# A minibinder interface on a GntR family regulator

The binder covers a surface formed by two helical stretches and their adjoining loops on a GntR family transcriptional regulator from Rhodobacterales. Nonpolar side chains lie there among amides and charged groups. All structures and binding changes described here are computed predictions, not laboratory measurements.

Target sequence: MARRPDVTTQTNTVIDLILSRIDAGTLLPGQTVDEKDMMAECGVSRTPVREALIRLEVDGLVQRHARKGAVIFQPNVQEFLTILEVHANLESFAASLAGQRITDAVATELRAIVVACRDHAKAHGHSDPSGYYQLNLQFHEIIVRAARNDVLAQMVKTNARKLMAYYRMRYRTPGAAVASAEDHALIADHILGRRAAEAQAAMLDHFNYDRQTVMDLIASVG

Starting 63-residue minibinder: SLEEEIDKVLDKMGKELRKQGKSKKEIAKELFDKAEEMIEENGYDSNDLSIGIKIIIAKKVEQ

In silico complex, binder last:
């Protein structure tokens, strides 16, 4: 007789579905999470769905609204930059640790993603900014993994999800993908050269968006 | 501090521009121009404003 999943497993299944949709861009900031759809798709009652939404609300990825129900967090530009300031320091610390801790296997992955980012930015940066965004996610994931600190990795992952609304738009600006790929190459060079302090500084600077980028964000969200 | 001075100046300026009916884009432009001016007046390179100053600007635009 097959065992029914307990409520904790059911709750985790709902969480994983929501997070995967956030990561894929099929569940967008400001979008309502329909509890009945989650119940139907996961084959669960309302209790594990509500528990999942409570846990996501604690993490700041979901907000409850009186009329809309559960809604995916959508920062304004000020909230985005405030979260980005913290996130930039977490990522810069990850780059510093990666400069100390990267293994040969992960170094091979880092070299490969730097090339992929540069090639895509040159060939397809204008025509496929979404494709560049996906390579950018891989670059940052490799560095965070190279840092070998699970607490840091979880903090970075949660904050990155809050920032995805604006990250997806960033590479639509002409030249943004090429500039990003150049930053990636510099950061990786410092990591591979074991220059932890330089890697930290380069990663921190990578997150300091220029005036035009911030102006574009303000105009697009207004 | 300079950042505190910038915060105060941009707060007054943002409120006045909003009273004039300026758009968010217009307000942001004026606040960036002013912040860059104040940074240069204090001997710093205004081409790379800190993220802290950008947060201040975005906050005043959103008010």
């Amino acid at each position: 007789m097959a065992r029914r999943p307990d409520v904790t497993t059911q709750t985790n299944t709902v969480i994983d579905l929501i997070l995967s949709r956030i990561d894929a861009g099929t569940l967008l900031p400001g979008q309502t999470v329909d509890e009945k759809d989650m119940m139907a798709e996961c084959g669960v009652s309302r209790t594990p769905v509500r528990e999942a939404l409570i846990r996501l609300e604690v993490d700041g990825l979901v907000q409850r609204h009186a009329r809309k129900g559960a809604v995916i967090f959508q920062p304004n530009v000020q909230e985005f930059l405030t979260i980005l300031e913290v996130h930039a320091n977490l990522e810069s610390f990850a780059a510093s640790l990666a400069g100390q801790r990267i293994t040969d296997a992960v170094a091979t992955e880092l070299r490969a993603i730097v090339v992929a980012c540069r090639d895509h930015a040159k060939a397809h940066g204008h025509s496929d900014p979404s494709g560049y965004y996906q390579l950018n996610l891989q670059f940052h994931e490799i560095i965070v993994r190279a840092a070998r600190n699970d607490v840091l990795a979880q903090m970075v992952k949660t904050n990155a999800r809050k920032l995805m609304a604006y990250y997806r738009m960033r590479y639509r600006t002409p030249g943004a993908a090429v500039a990003s790929a150049e930053d990636h190459a510099l950061i990786a060079d410092h990591i591979l050269g074991r220059r932890a302090a330089e890697a930290q500084a380069a990663m921190l600077d990578h997150f300091n968006y220029d005036r035009q980028t911030v102006m574009d964000l303000i105009a697009s969200v207004g | 501090s300079l950042e505190e001075e910038i915060d105060k100046v941009l707060d007054k300026m943002g409120k006045e521009l909003r009273k004039q009916g300026k758009s968010k884009k217009e307000i942001a432009k004026e606040l960036f121009d002013k912040a860059e001016e104040m940074i240069e007046e204090n001997g710093y390179d205004s081409n790379d404003l800190s993220i802290g100053i950008k947060i201040i600007i975005a906050k005043k635009v959103e008010q």

On binder helix 2, Ala28 and Phe32 rest against target Met215, while Asp33 and Glu36 form salt bridges with target Arg211. The following loop meets target Asn208, as does Lys54 of helix 3, and the rest of that helix runs along the target from Glu85 to Asn76. Mutations always refer to the binder, and each variant is built on the best design so far and compared with it.

## Helix 2 and the surface around target Arg211

Introducing Glu36Gln + Lys54His is predicted to lower binding sharply. Glutamine lacks the charge that pairs Glu36 with target Arg211, and histidine lacks the reach of Lys54, which hydrogen-bonds to target Asn208 and the Tyr209 backbone. The variant cannot be placed reliably, and either loss could be responsible.

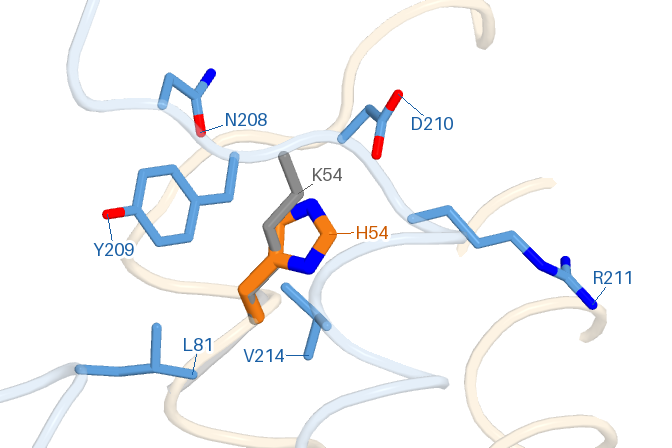
Lys54His overlaid on the earlier pose near target Asn208 and Tyr209, with the old side chain gray, the new one orange and target residues blue. Here and below, any dashes link polar atoms that lie close in one sampled model; the discussion ignores those that don't recur across predictions.

When Lys24Ile + Glu36Ile is examined, modelled binding is greatly diminished. Lys24 only grazes target Ile218 and Gly222, so removing the salt bridge to Arg211 seems the likelier cause, although no dependable complex emerges to show it.

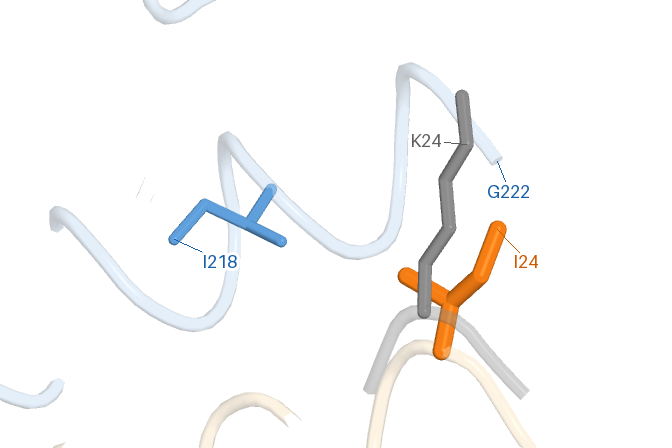
Lys24Ile beside target Ile218 and Gly222.

The binder carrying Lys29Arg + Glu36Tyr is predicted to underperform the starting design. Position 29 stays at the fringe of target Arg211 and Met215. Tyr36 lies against Arg211, as aromatic rings often do, but here this may not repay the lost charge pairing.

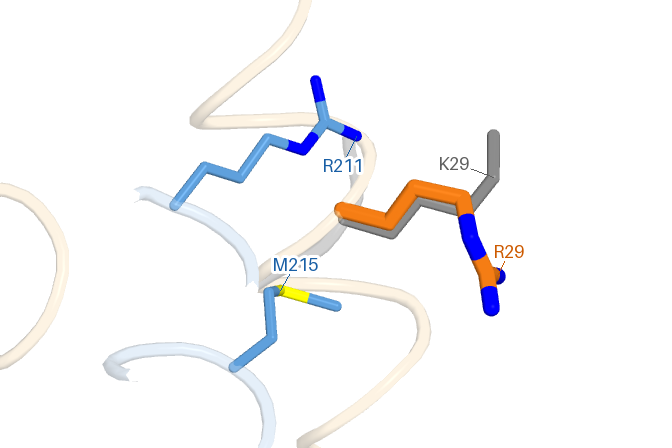
Lys29Arg beside target Arg211 and Met215.

For this binder, Glu36Arg + Ile55His severely hinders predicted binding. The first mutation sets a positive charge opposite target Arg211, and the second puts a polar ring where isoleucine fits against target Leu81, Thr82 and Glu85. Both are plausible liabilities, but the variant's position is too uncertain to assign contacts.

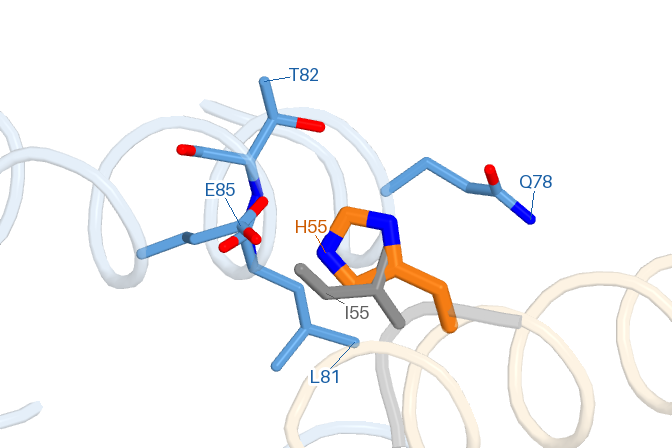
Ile55His among target Gln78, Leu81, Thr82 and Glu85.

Introducing Lys29Asp + Asp48Ala is expected to leave binding about the same. Previously marginal, position 29 gains a salt bridge and a backbone hydrogen bond with target Arg211 and touches Met215. Ala48 removes a negative charge near target Asp205 but forfeits the hydrogen bond to Asn208. Gains and losses may cancel, and the pair is not kept.

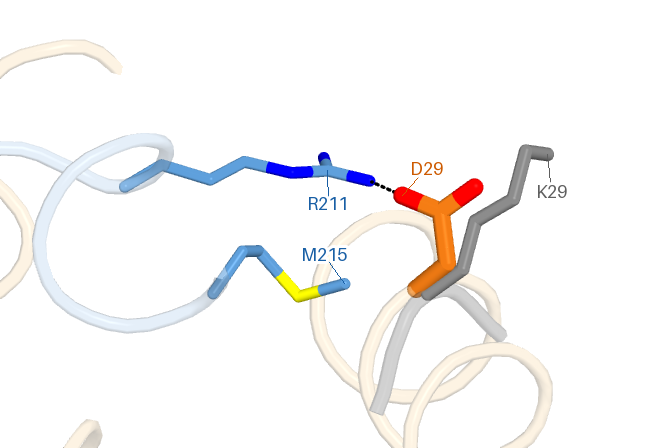
Lys29Asp with target Arg211 and Met215.

With Lys24Met + Glu36Ser, computed binding is greatly diminished. No reliable bound arrangement is found. Since Lys24 is peripheral, the more probable cause is that a short, neutral serine cannot replace glutamate opposite target Arg211.

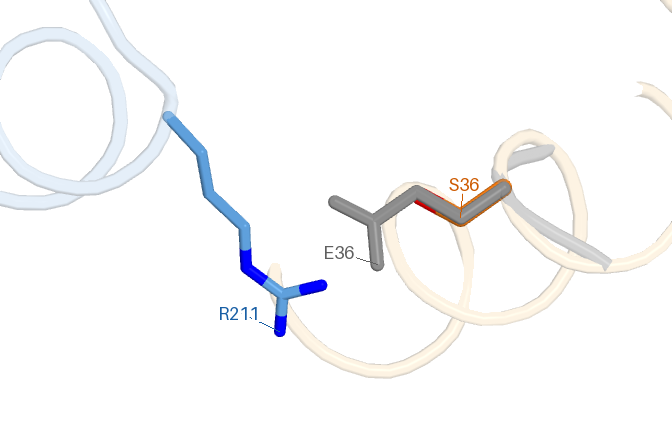
Glu36Ser overlaid on the earlier pose, opposite target Arg211.

The variant carrying Ala28Asp + Ile55Val falls far short of the starting design in predicted binding. Aspartate brings charge to a site facing nonpolar target Met215 and Ile218, while valine shortens the side chain that meets target Leu81. Either could be costly, and the new contacts remain unresolved.

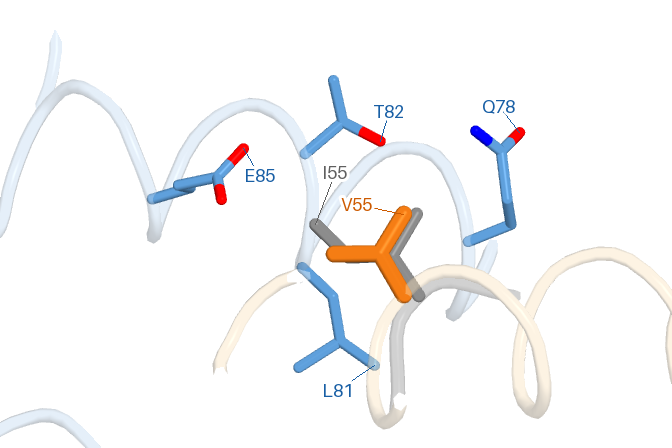
Ile55Val overlaid on the earlier pose, near target Leu81, Thr82 and Glu85.

## The loop and helix 3, from target Asn208 to Val77

For this binder, Asp33Glu + Asp48His hinders predicted binding. Glu33 preserves the salt bridge with target Arg211, but His48 only brushes Asn208, to which aspartate was hydrogen-bonded. Binder Ile51 also shifts from target Leu84 to Asn208. The altered loop may be responsible, though the longer acid at position 33 cannot be excluded.

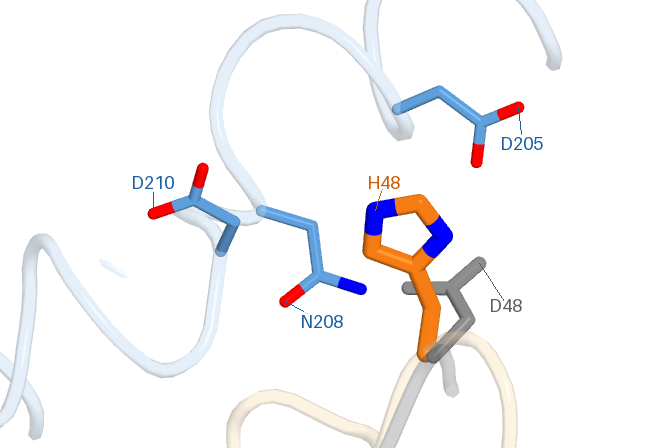
Asp48His near target Asp205, Asn208 and Asp210.

Introducing Lys54Tyr + Ala58Thr lowers modelled binding steeply. Tyr54 hydrogen-bonds to the target backbone at Tyr209 and Arg211 and contacts Val214, while Thr58 keeps target Val77 and trades Gln78 for Leu81 and Ile218. However, neither position 54 nor binder Leu49 now bonds to target Asn208, which suggests that extra bulk unseats the loop.

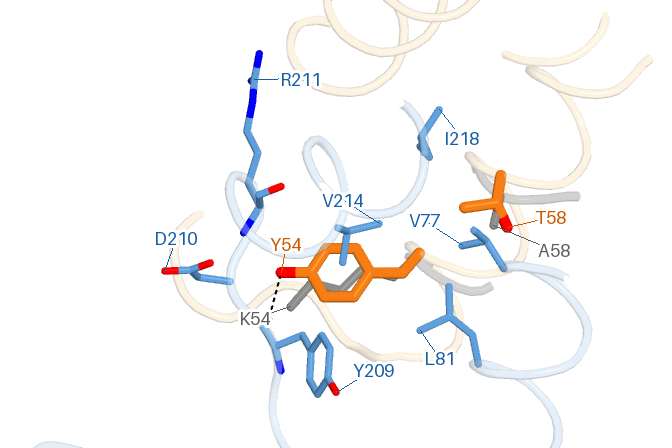
Lys54Tyr + Ala58Thr with target Val77, Leu81, Tyr209, Arg211, Val214 and Ile218.

Here Glu36Tyr + Ala58Gln is examined, and predicted binding is much diminished. The acid facing target Arg211 is gone, and glutamine may crowd the space that alanine occupies against target Val77 and Gln78. Without a trustworthy structure, this remains conjecture.

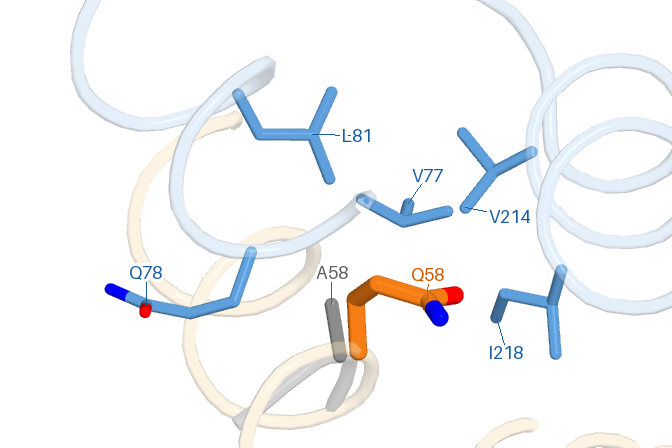
Ala58Gln overlaid on the earlier pose, near target Val77, Gln78 and Leu81.

The binder carrying Gly14Ser + Asp48Asn is predicted to outperform the starting design, and becomes the best design so far. Asn48 hydrogen-bonds to the backbone of target Asn208, keeping a link to that residue while presumably relieving repulsion from Asp205. Position 14 has no lasting target contact before or after, but replacing glycine could steady helix 1, so the credit cannot be assigned.

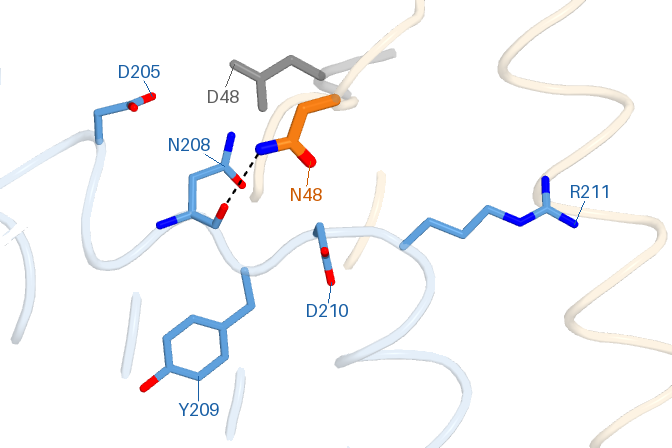
Asp48Asn beside target Asp205 and Asn208.

In this new background, Asn48Ser + Ile51Gln hinders computed binding. Ser48 loses hold of target Asn208, as does the backbone of binder Leu49. Where isoleucine lay against target Leu84 and Glu85, Gln51 retains Glu85 and bonds to the Leu81 backbone, but binder Ile55 parts from Glu85. The new polar contact apparently does not offset these losses.

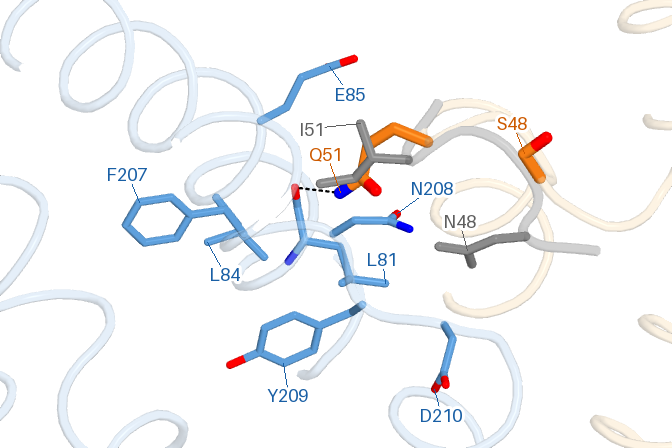
Asn48Ser + Ile51Gln with target Leu81, Leu84, Glu85 and Asn208.

Introducing Leu49Thr + Lys54His is predicted to lower binding drastically. His54 rests on target Val214 instead of bonding to Asn208 and Tyr209, and binder positions 48 and 49 both release Asn208. Binder Ala58 also leaves target Val77 and Gln78. Every replacement of Lys54 accompanies a large drop, consistent with an anchoring role, although none is made alone.

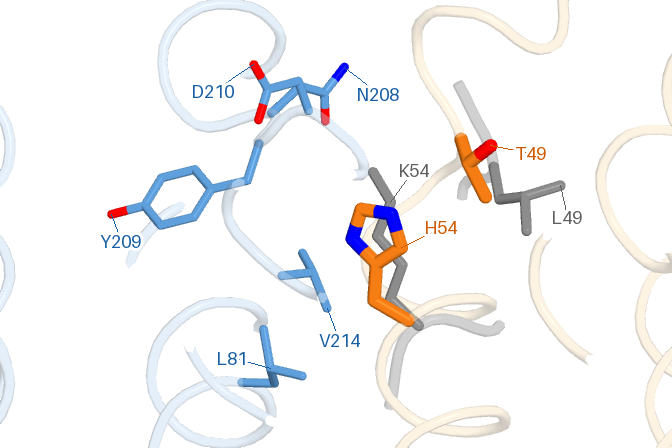
Leu49Thr + Lys54His near target Asn208, Tyr209 and Val214.

## The surface around target Met215 and Ala219

When Ala28Met + Glu36Tyr is examined, predicted binding is essentially unaffected. Met28 keeps target Ile218 and exchanges Met215 for Val77, while Tyr36 gives up the salt bridge and lies against Arg211 and Met215. Binder Lys25 gains target Ala219, binder Phe32 moves from Arg211 to Ile218, and binder Lys29 no longer sits near the like charge of Arg211. These changes may compensate for losing both the salt bridge and the bond from Asn48 to target Asn208. The pair is not carried forward.

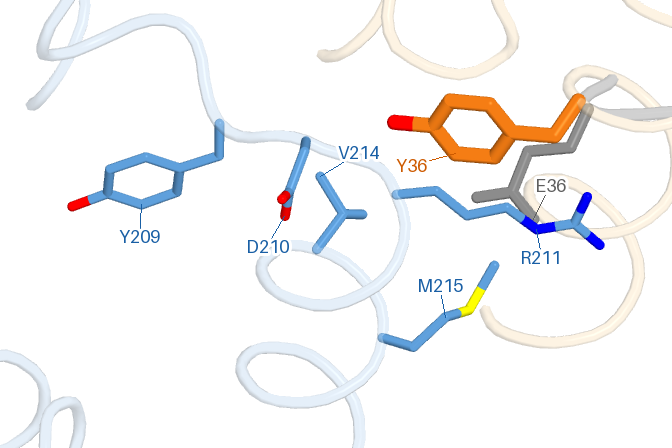
Glu36Tyr near target Arg211 and Met215, with the old binder overlaid on the new pose.

The variant carrying Lys25Tyr + Asn47Ser outperforms the best design so far in modelled binding, and both mutations are kept. Lysine scarcely reaches target Met215 and Ala219, whereas tyrosine settles against them, plausibly covering nonpolar surface with its ring. Position 47 makes no persistent target contact in either form, though it could influence the loop.

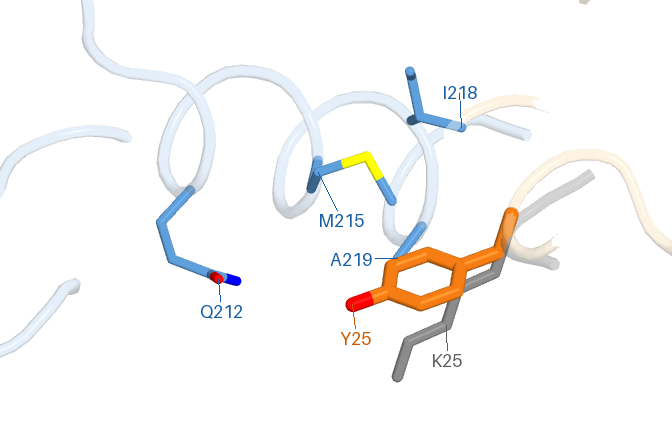
Lys25Tyr with target Met215, Ile218 and Ala219.

For this binder, Glu3Met + Glu62Leu is predicted to be roughly neutral, and is not retained. Position 3 stays off the interface. Glu62 touches target Asn76, and leucine extends this to Val77, Gln78 and Gly222. The contacts do not explain why the broader coverage brings no gain.

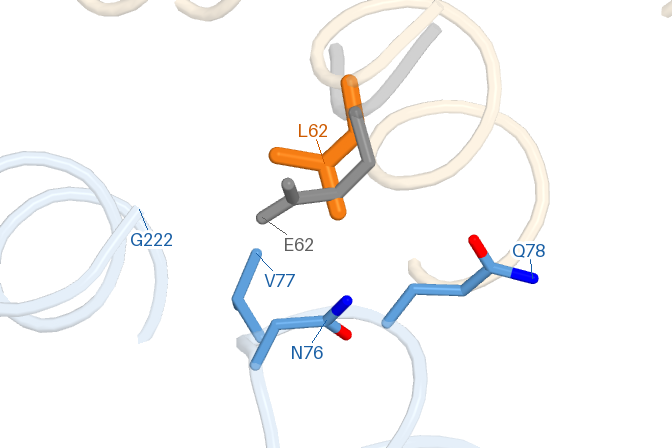
Glu62Leu among target Asn76, Val77, Gln78 and Gly222.

Introducing Lys24Asn + Lys29Gln is expected to raise binding, and the pair is carried forward. Position 24 remains at the edge of target Ile218. Gln29 removes a positive charge near target Arg211, forms a backbone hydrogen bond with it and contacts Met215. Reduced repulsion may contribute, as may new contacts from binder Glu62 to target Val77 and the Gln78 backbone.

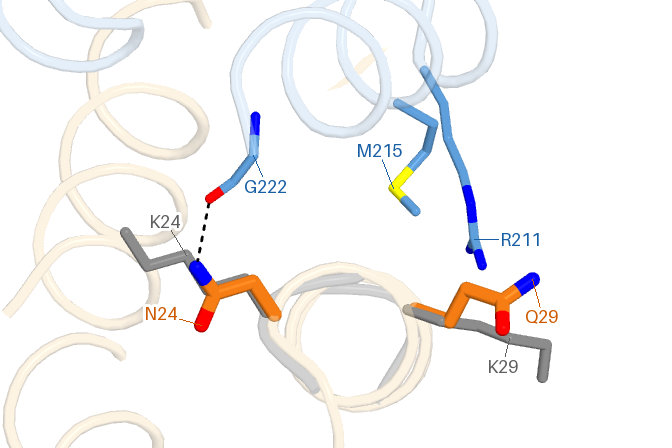
Lys24Asn + Lys29Gln with target Arg211, Met215 and Gly222.

## Helix 3 against target Leu81 and Glu85

With Ile51Val + Ile55Thr, computed binding is diminished. Val51 keeps target Glu85 but loses Asn208, and Thr55 meets Gln78 in place of Leu81, Thr82 and Glu85. The backbone bond from binder Leu49 to target Asn208 also disappears. The smaller side chains probably fill this surface less well, and the pair is set aside.

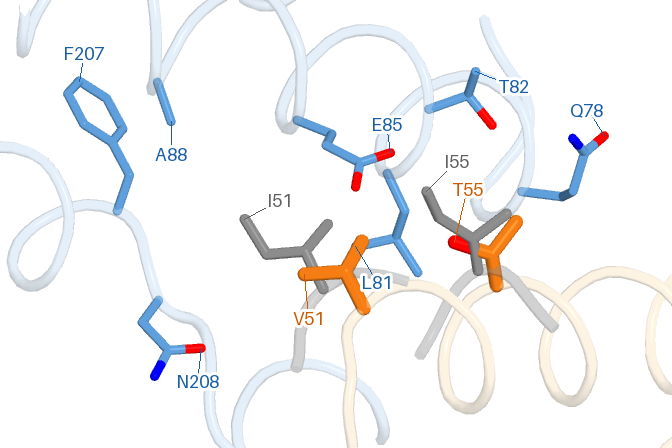
Ile51Val + Ile55Thr with target Gln78, Leu81, Thr82, Glu85 and Asn208.

## The interface as a whole

The best design overall carries Gly14Ser + Lys24Asn + Lys25Tyr + Lys29Gln + Asn47Ser + Asp48Asn. It is predicted to bind far better than the starting design, and its interface is modelled with confidence.

Final sequence: SLEEEIDKVLDKMSKELRKQGKSNYEIAQELFDKAEEMIEENGYDSSNLSIGIKIIIAKKVEQ

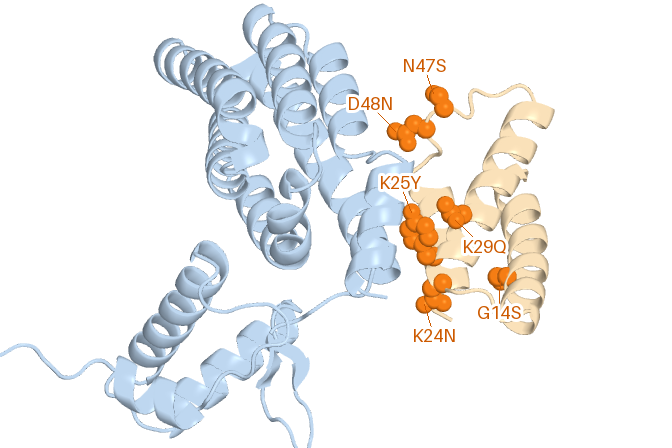
The final complex, with the target pale blue, the binder pale orange and side chains that differ from the start as orange spheres.

Because all mutations come in pairs, preferences at single positions are inferences. Around target Arg211, the predictions favor acids at binder positions 33 and 36 and a neutral glutamine at 29. Replacing Glu36 accompanies weaker predicted binding except when tyrosine is paired with Met28. Around target Met215, they favor aromatic side chains at binder positions 25 and 32, with a nonpolar residue rather than an acid at 28.

At target Asn208, the favored partners are binder Lys54, the Leu49 backbone and an uncharged amide at 48. Along helix 3, the predictions favor isoleucines at 51 and 55, near target Leu81 and Glu85, and a small alanine at 58. They argue against like charges near target Asp205 or Arg211, smaller or polar replacements for those isoleucines, and added bulk at binder positions 54 and 58, even when it creates new contacts.